# Designing a minibinder for a DUF177 domain-containing protein

The target was a DUF177 domain-containing protein from Chloroflexota.

Target sequence: MTLPRYPLRINVGFLVHQPIGTSHDFTFEFPAVQLSPDFELTQFNGTARISRTPQGLLVEADFSGNLLLECVRCLDEYHQSISANFAELFSFRYRRDAESELFIPEDGHIDLALLARDYLLLEQPIKPICRPECKGLCFYCGVNLNETVCEHQAQPVEE

Starting binder sequence: DDDDDLEEFLEEFFEEIMEIEDFDELVERIEEFIEIAKKSRKGFIFIIKYYKEIFEKVYELRR

Predicted structure:
Amino acid sequence: MTLPRYPLRINVGFLVHQPIGTSHDFTFEFPAVQLSPDFELTQFNGTARISRTPQGLLVEADFSGNLLLECVRCLDEYHQSISANFAELFSFRYRRDAESELFIPEDGHIDLALLARDYLLLEQPIKPICRPECKGLCFYCGVNLNETVCEHQAQPVEE
Amino acid sequence: DDDDDLEEFLEEFFEEIMEIEDFDELVERIEEFIEIAKKSRKGFIFIIKYYKEIFEKVYELRR
């Protein structure tokens, strides 16, 4: 499977010359995306609304996807659904005051990948658990109790 | 000025988190830390800057 090279790079230059209040919606659907070298999601989807304001372009976005994580109880890898929403202003370059760190590039393309990554990172669980009923590992032998019944846990009596 | 106070608070909070030795206490304190940091732009930037260290601490302690 080939990951898209610039999945969240969008052409917004046309909006710069539109009346204030003009907006355009972008939608995103990918089986997999890499938002940064160390952050990959599957079943990625979302929307971004780009609105022309006096200061620049306002991005209002909702993104979701699945992150591959390791369960703290059983140590199996599982897919964790995460989602985030945010609003960020990309300022005109000629309005470089101290309040904004995001500017519209000269080529009129903005890349939302790092913003999406940052907001989605904060939505991942600190204590990932594959499912609420996860039985974890056997303390004595280390087998995964979700897949196996061992002599220590389930069947101690031969009745 | 208010931003300077917040950054100093977050730095002290981060240092406390790095000294925690109990996994469940660590998780609870990190969740609290994130909720506080998300309230402002500077807090958001602060936690993104240090997220790798935070998650490495979590990984280290769960072993």

All structures and binding outcomes described here were predicted by computer, and none was measured experimentally.

## Helix 3 and the target surface around Leu121

The first design changed Ile48Lys in the binder's third helix, and it was a poorer predicted binder than the starting sequence. Ile48 had rested against the target's Asp118 and Leu122. Lysine stayed against Asp118 and formed a salt bridge with it, but lost Leu122, suggesting that the charge pair did not repay the loss of hydrophobic contact. The starting binder remained the parent sequence, the one on which the next design was built.

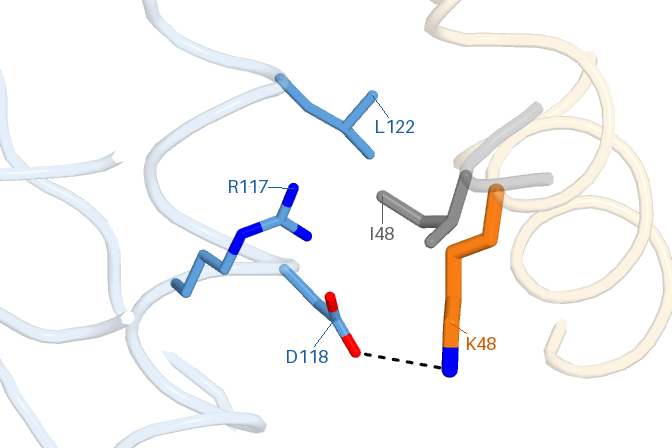
Ile48Lys near target Arg117, Asp118 and Leu122, with the old side chain in gray, the new one in orange and target residues in blue. Here and below, any dashes link polar atoms that lie close in one sampled model; the discussion ignores those that don't recur across predictions.

Arg41Met, earlier in the same helix, was predicted to impair binding and was dropped. Arginine had formed a salt bridge with the target's Glu88, whereas the uncharged methionine only grazed Glu88 and Glu101. A positive charge probably suited this acidic patch better.

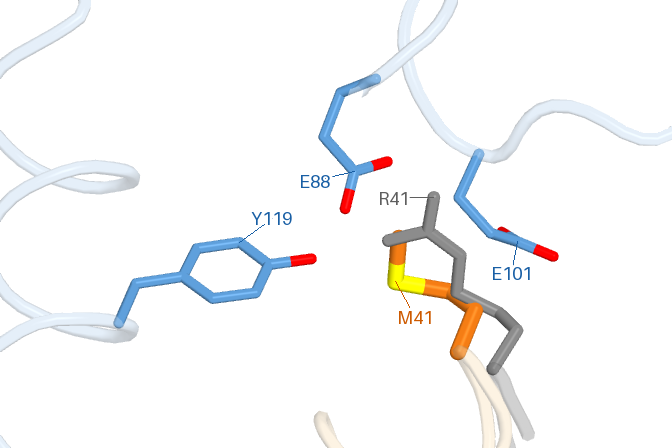
Arg41Met with target Glu88, Glu101 and Tyr119.

Tyr51His + Phe55Met came out ahead in the prediction and became the parent sequence. Tyr51 had lain against the target's Arg117 and Leu121, hydrogen bonding to the arginine, and histidine kept only Leu121. Phe55 had contacted the target's Gln124 and Ile126, and methionine kept only Ile126. These losses did not explain the gain. A smaller ring and a flexible side chain may have let the helix settle more comfortably, but neither change was tested alone.

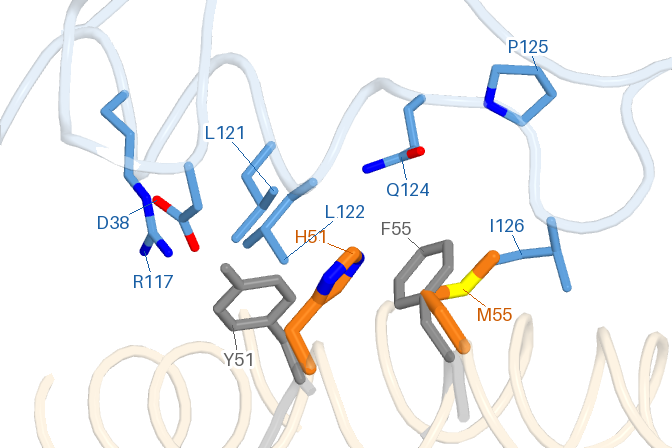
Tyr51His + Phe55Met among target residues including Arg117, Leu121, Gln124 and Ile126.

## Helix 2 near the target's Ile126 loop

Val27Ala left predicted binding essentially unchanged and was not retained. Alanine reached the same target residues as valine, Ile126 and Lys127, while the binder's Val58 gained contact with Ile126. A small nonpolar side chain appeared to be enough here.

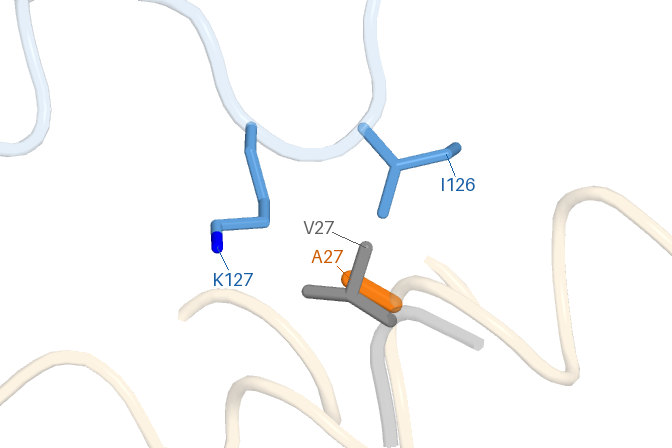
Val27Ala beside target Ile126 and Lys127.

With Leu26Phe, the modelled interface improved, and the change joined the parent sequence. Neither side chain made a consistent contact with the target, but contacts shifted elsewhere. The binder's Ile48 reached target Leu121, its Met55 reached target Pro128, and its Tyr59 hydrogen bonded to the backbone of target Glu70. Meanwhile, the salt bridges from binder Lys38 to target Glu123 and from binder Arg62 to target Glu70 disappeared. The larger phenylalanine may have adjusted how the binder's helices fitted together, and thus how they met the target.

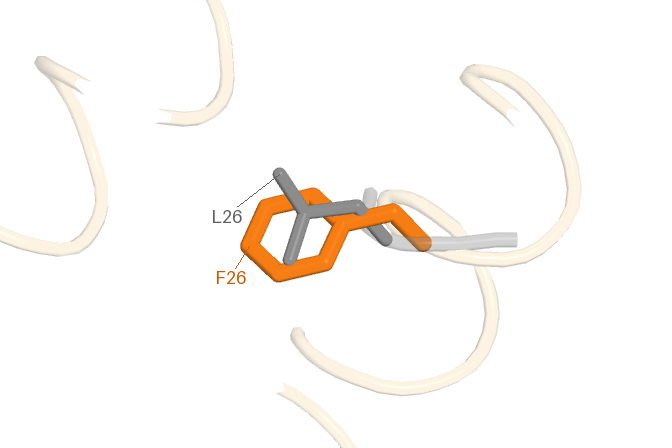
Leu26Phe, with no target residue near enough to be shown.

## The middle of helix 3 and the outside of helix 2

Ile45Lys + His51Thr ranked far lower than the parent sequence and was discarded. Lys45 formed a salt bridge with the target's Glu101, which isoleucine had only brushed. Threonine, however, scarcely reached the target's Leu121 and Gln124, both of which His51 contacted in the parent sequence, and the binder's Lys38 lost target Leu122. Too short a side chain at position 51 was a plausible cause, although Lys45 may have contributed.

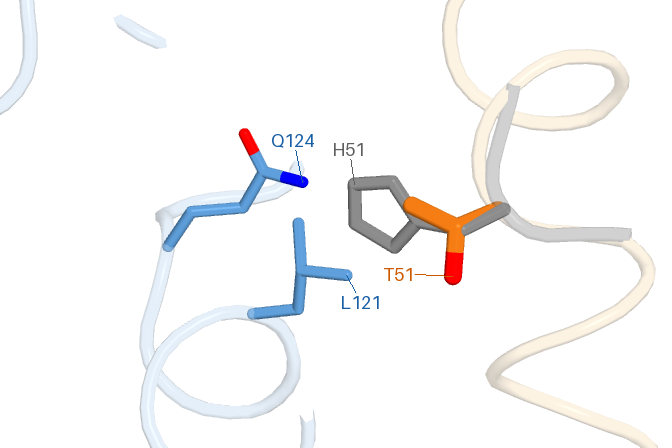
His51Thr with target Leu121 and Gln124.

Ile48Lys, tried again in the current parent sequence, gave a much poorer predicted binder and was not kept. Isoleucine now contacted the target's Leu121 as well as Asp118 and Leu122. Lysine again paired with Asp118 but gave up both leucines, and the binder's Lys38 also lost Leu122. The penalty was perhaps larger this time because there was more hydrophobic contact to lose.

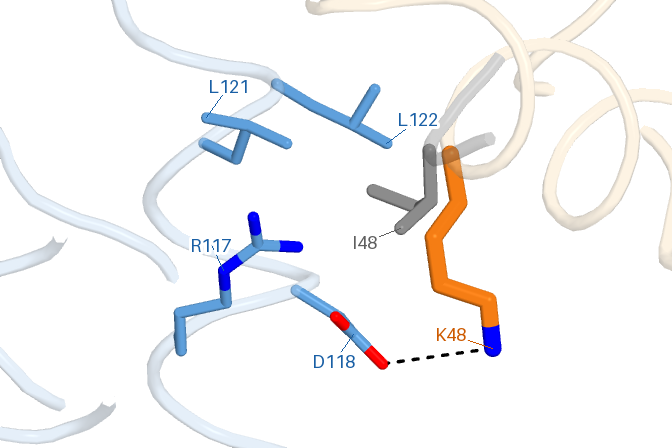
Ile48Lys with target Arg117, Asp118, Leu121 and Leu122.

Glu28Asp made no appreciable difference to the prediction, so the parent sequence stood. The change shortened a helix 2 side chain while preserving its charge, and neither version engaged the target.

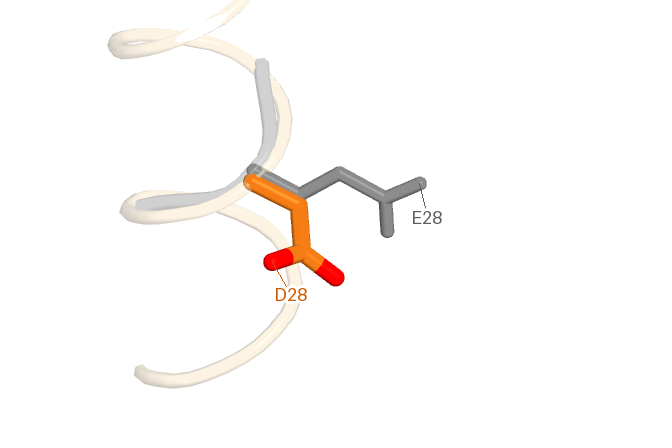
Glu28Asp, with no target residue within drawing range.

## Position 59 and the target's Glu70 strand

Lys38Glu + Tyr59Thr came out behind in the prediction and was set aside. Lys38 had leaned on the target's Leu122, which glutamate hardly reached. Tyr59 had lain against the target's Glu70 and Val72 and hydrogen bonded to the Glu70 backbone, and threonine did none of this. The binder's Met55 also lost target Pro128, although its His51 gained a hydrogen bond to the backbone of target Leu121. Either change could have been responsible.

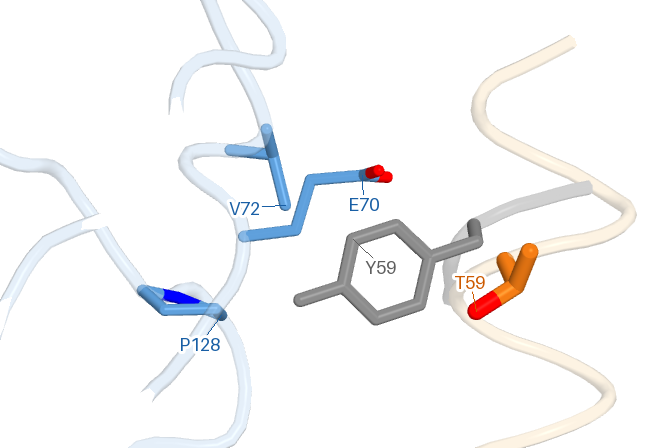
Tyr59Thr with target Glu70, Val72 and Pro128.

Tyr59Asp, made alone, was predicted to impair binding, and tyrosine stayed. Aspartate held none of the tyrosine's contacts. The binder's Arg62 regained its salt bridge with target Glu70 but left target Leu75, while binder Lys38 and Met55 lost target Leu122 and Pro128, respectively. Since both threonine and aspartate lost contact with the target, the simplest inference was that this site needed the reach of tyrosine, with its ring and hydroxyl group.

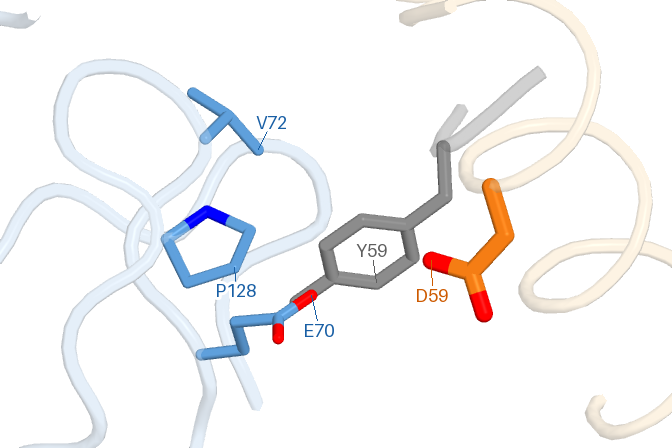
Tyr59Asp with target Glu70, Val72 and Pro128.

## Around the target's Leu122 and Ile126, and the binder's periphery

Glu31Phe + Ile48Trp ranked much lower and was rejected. In the parent sequence, Glu31 had touched the target's Ile126, and Ile48 had fitted against the target's Asp118, Leu121 and Leu122. The altered binder could not be placed reliably on the target, so its contacts could not be interpreted. Crowding by one or both aromatic rings was only a possible explanation.

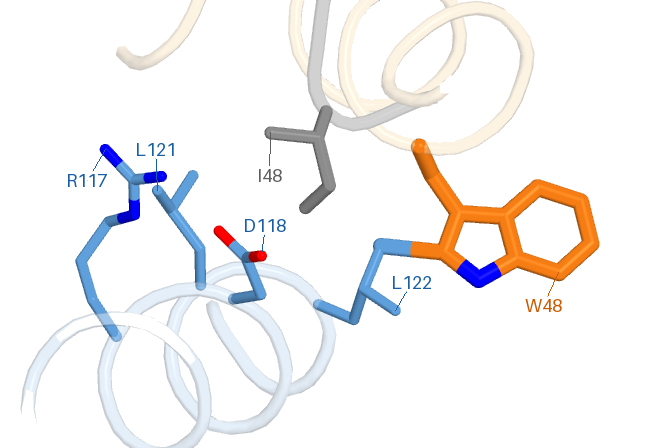
Ile48Trp with target Arg117, Asp118, Leu121 and Leu122.

With Ile54Met + Met55Trp, the modelled interface deteriorated sharply, and neither change was carried forward. Position 54 lost only a marginal contact with the target's Ile126. Tryptophan at position 55 kept Ile126 but exchanged target Pro128 for Gln124, and the binder's Lys38 lost target Leu122. The bulky indole may have fitted this loop less well than flexible methionine, though the paired changes left the cause uncertain.

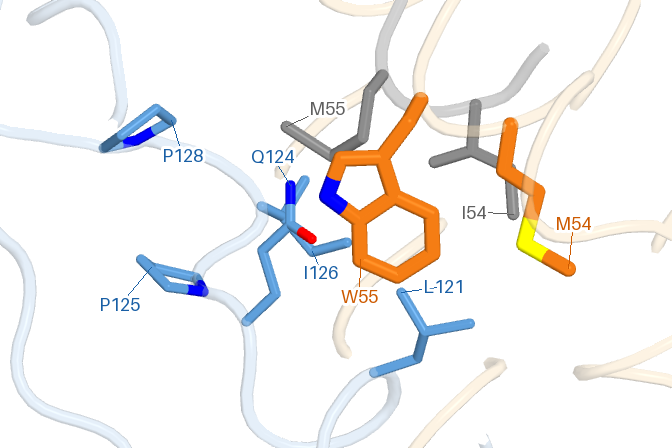
Ile54Met + Met55Trp with target Leu121, Gln124, Pro125, Ile126 and Pro128.

Phe44Ile came out roughly level with the parent sequence in the prediction and was not adopted. Isoleucine preserved contact with the target's Tyr119 and Leu122 but not Asp118. The binder's Arg41 switched its salt bridge from target Glu88 to Asp118, and its Lys38 and Ile48 both lost target Leu122. Position 44 therefore seemed not to require an aromatic ring. The result also suggested that losing the Lys38 contact could not by itself explain the earlier setbacks.

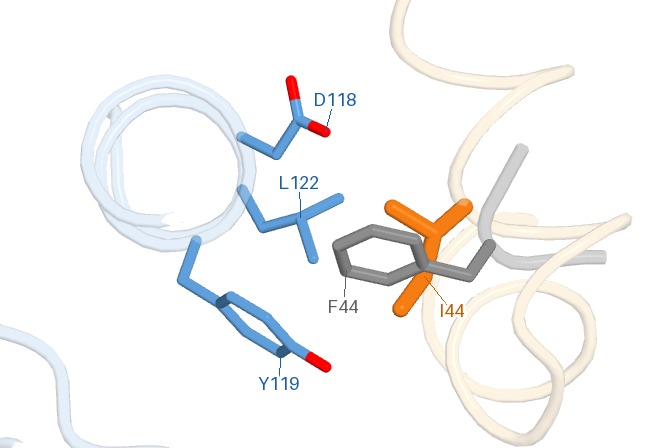
Phe44Ile beside target Asp118, Tyr119 and Leu122.

Asp1Asn was neutral for predicted binding and was left out. It removed a negative charge from the binder's amino terminus, where neither residue had a lasting contact with the target.

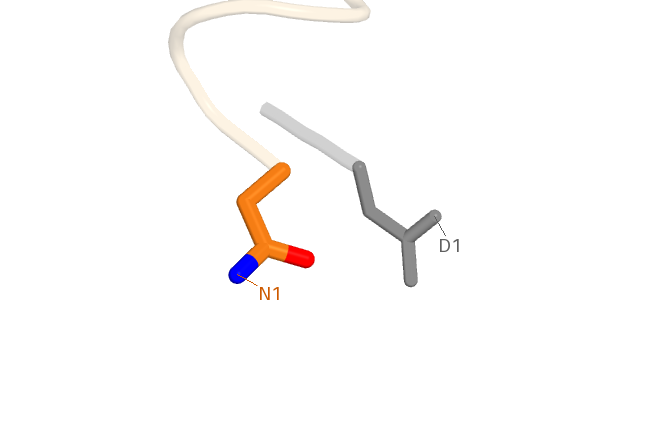
Asp1Asn, with the old binder superimposed on the new pose and no target residue close enough to appear.

Ile34Arg + Phe44Trp was a far poorer predicted binder and did not replace the parent sequence. Arg34 kept isoleucine's contact with target Ile126 and added hydrogen bonds to the target backbone at Leu122 and Gln124. Trp44 met the same target residues as phenylalanine (Asp118, Tyr119 and Leu122), and the binder's His51 gained a hydrogen bond to target Gln124. The contacts thus did not account for the result. Burying a charge beside Ile126 or accommodating the larger ring may have cost more than the new bonds returned.

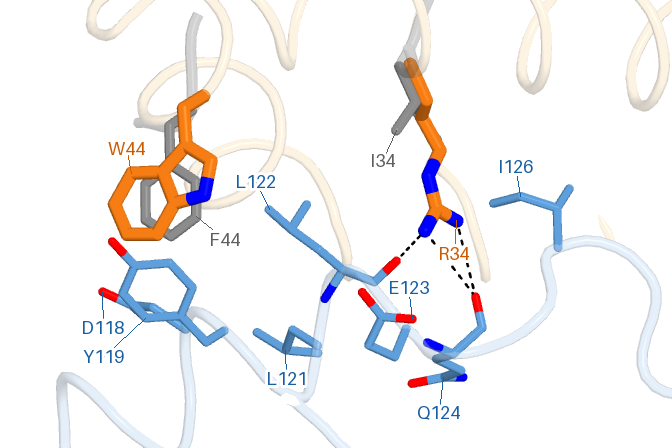
Ile34Arg + Phe44Trp among target residues including Asp118, Tyr119, Leu122, Gln124 and Ile126.

Glu31Thr had little effect on predicted binding, and glutamate was retained. The shorter threonine only skimmed the target's Ile126, and the binder's Ile30 lost its contact with that residue too. Other binder side chains around Ile126 probably covered it sufficiently.

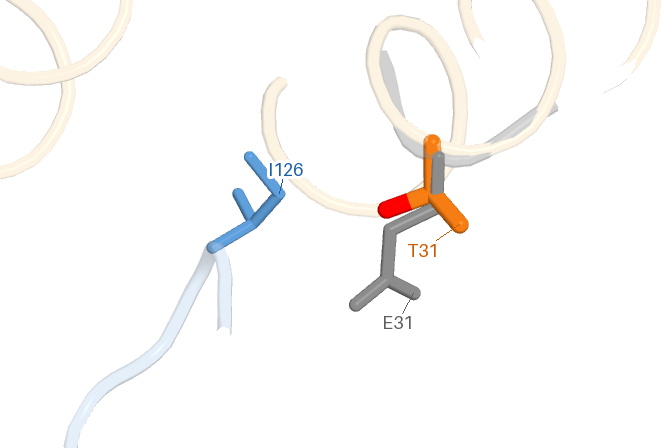
Glu31Thr beside target Ile126.

Glu15Asp, in helix 1, ranked about even with the parent sequence and was not taken up. Neither acidic side chain made a persistent contact with the target, consistent with the lack of effect.

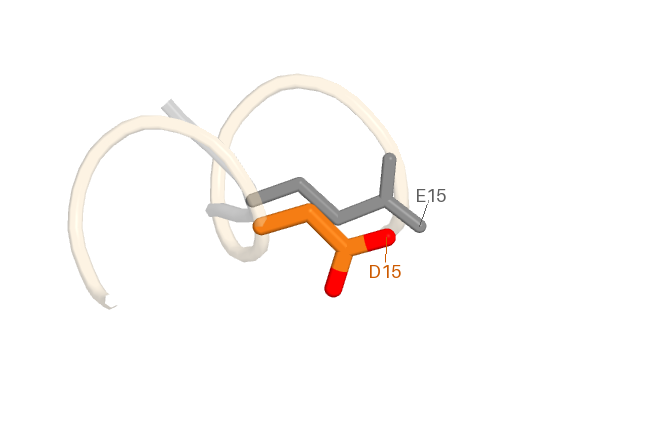
Glu15Asp, with no target residue near enough to be drawn.

## The interface as a whole

The best design carried Leu26Phe + Tyr51His + Phe55Met. It was a better predicted binder than the starting sequence, and its interface was modelled with confidence.

Final binder sequence: DDDDDLEEFLEEFFEEIMEIEDFDEFVERIEEFIEIAKKSRKGFIFIIKYHKEIMEKVYELRR

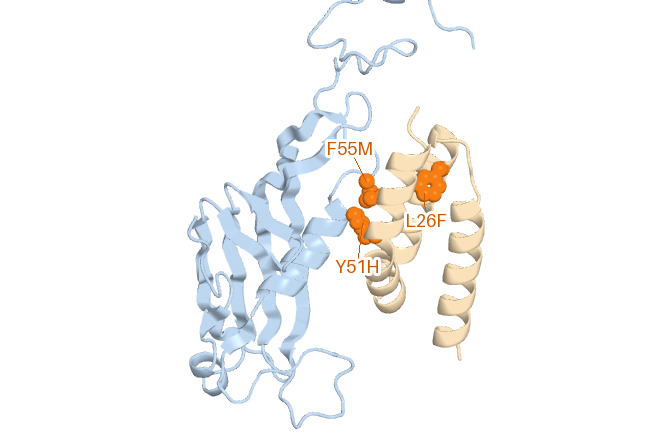
The whole final complex, with the target in pale blue, the binder in pale orange and the side chains changed by Leu26Phe + Tyr51His + Phe55Met as orange spheres.

The predictions favored a binder that covered the target's Leu121, Leu122 and Ile126 with mostly nonpolar side chains of moderate size. On helix 3, this meant isoleucine at position 48 and phenylalanine or isoleucine at position 44, alongside Ile47, with His51 and Met55 favored as a pair. On helix 2, Val27, Ile30, Glu31 and Ile34 surrounded the target's Ile126, and positions 27 and 31 tolerated smaller residues. Phenylalanine at binder position 26 helped, apparently indirectly. At the edges, the predictions favored a positive Arg41 facing the target's Glu88 and a long, hydrogen-bonding Tyr59 reaching the target's Glu70 and Val72.

The predictions disfavored lysine at binder position 48, methionine at 41 and a short side chain at 59. They also argued for caution with tryptophan at 44, 48 or 55, arginine at 34 and threonine at 51, although each was tested only alongside another change. Extra salt bridges and hydrogen bonds were no guarantee of better predicted binding, which seemed to depend more on preserving the hydrophobic fit.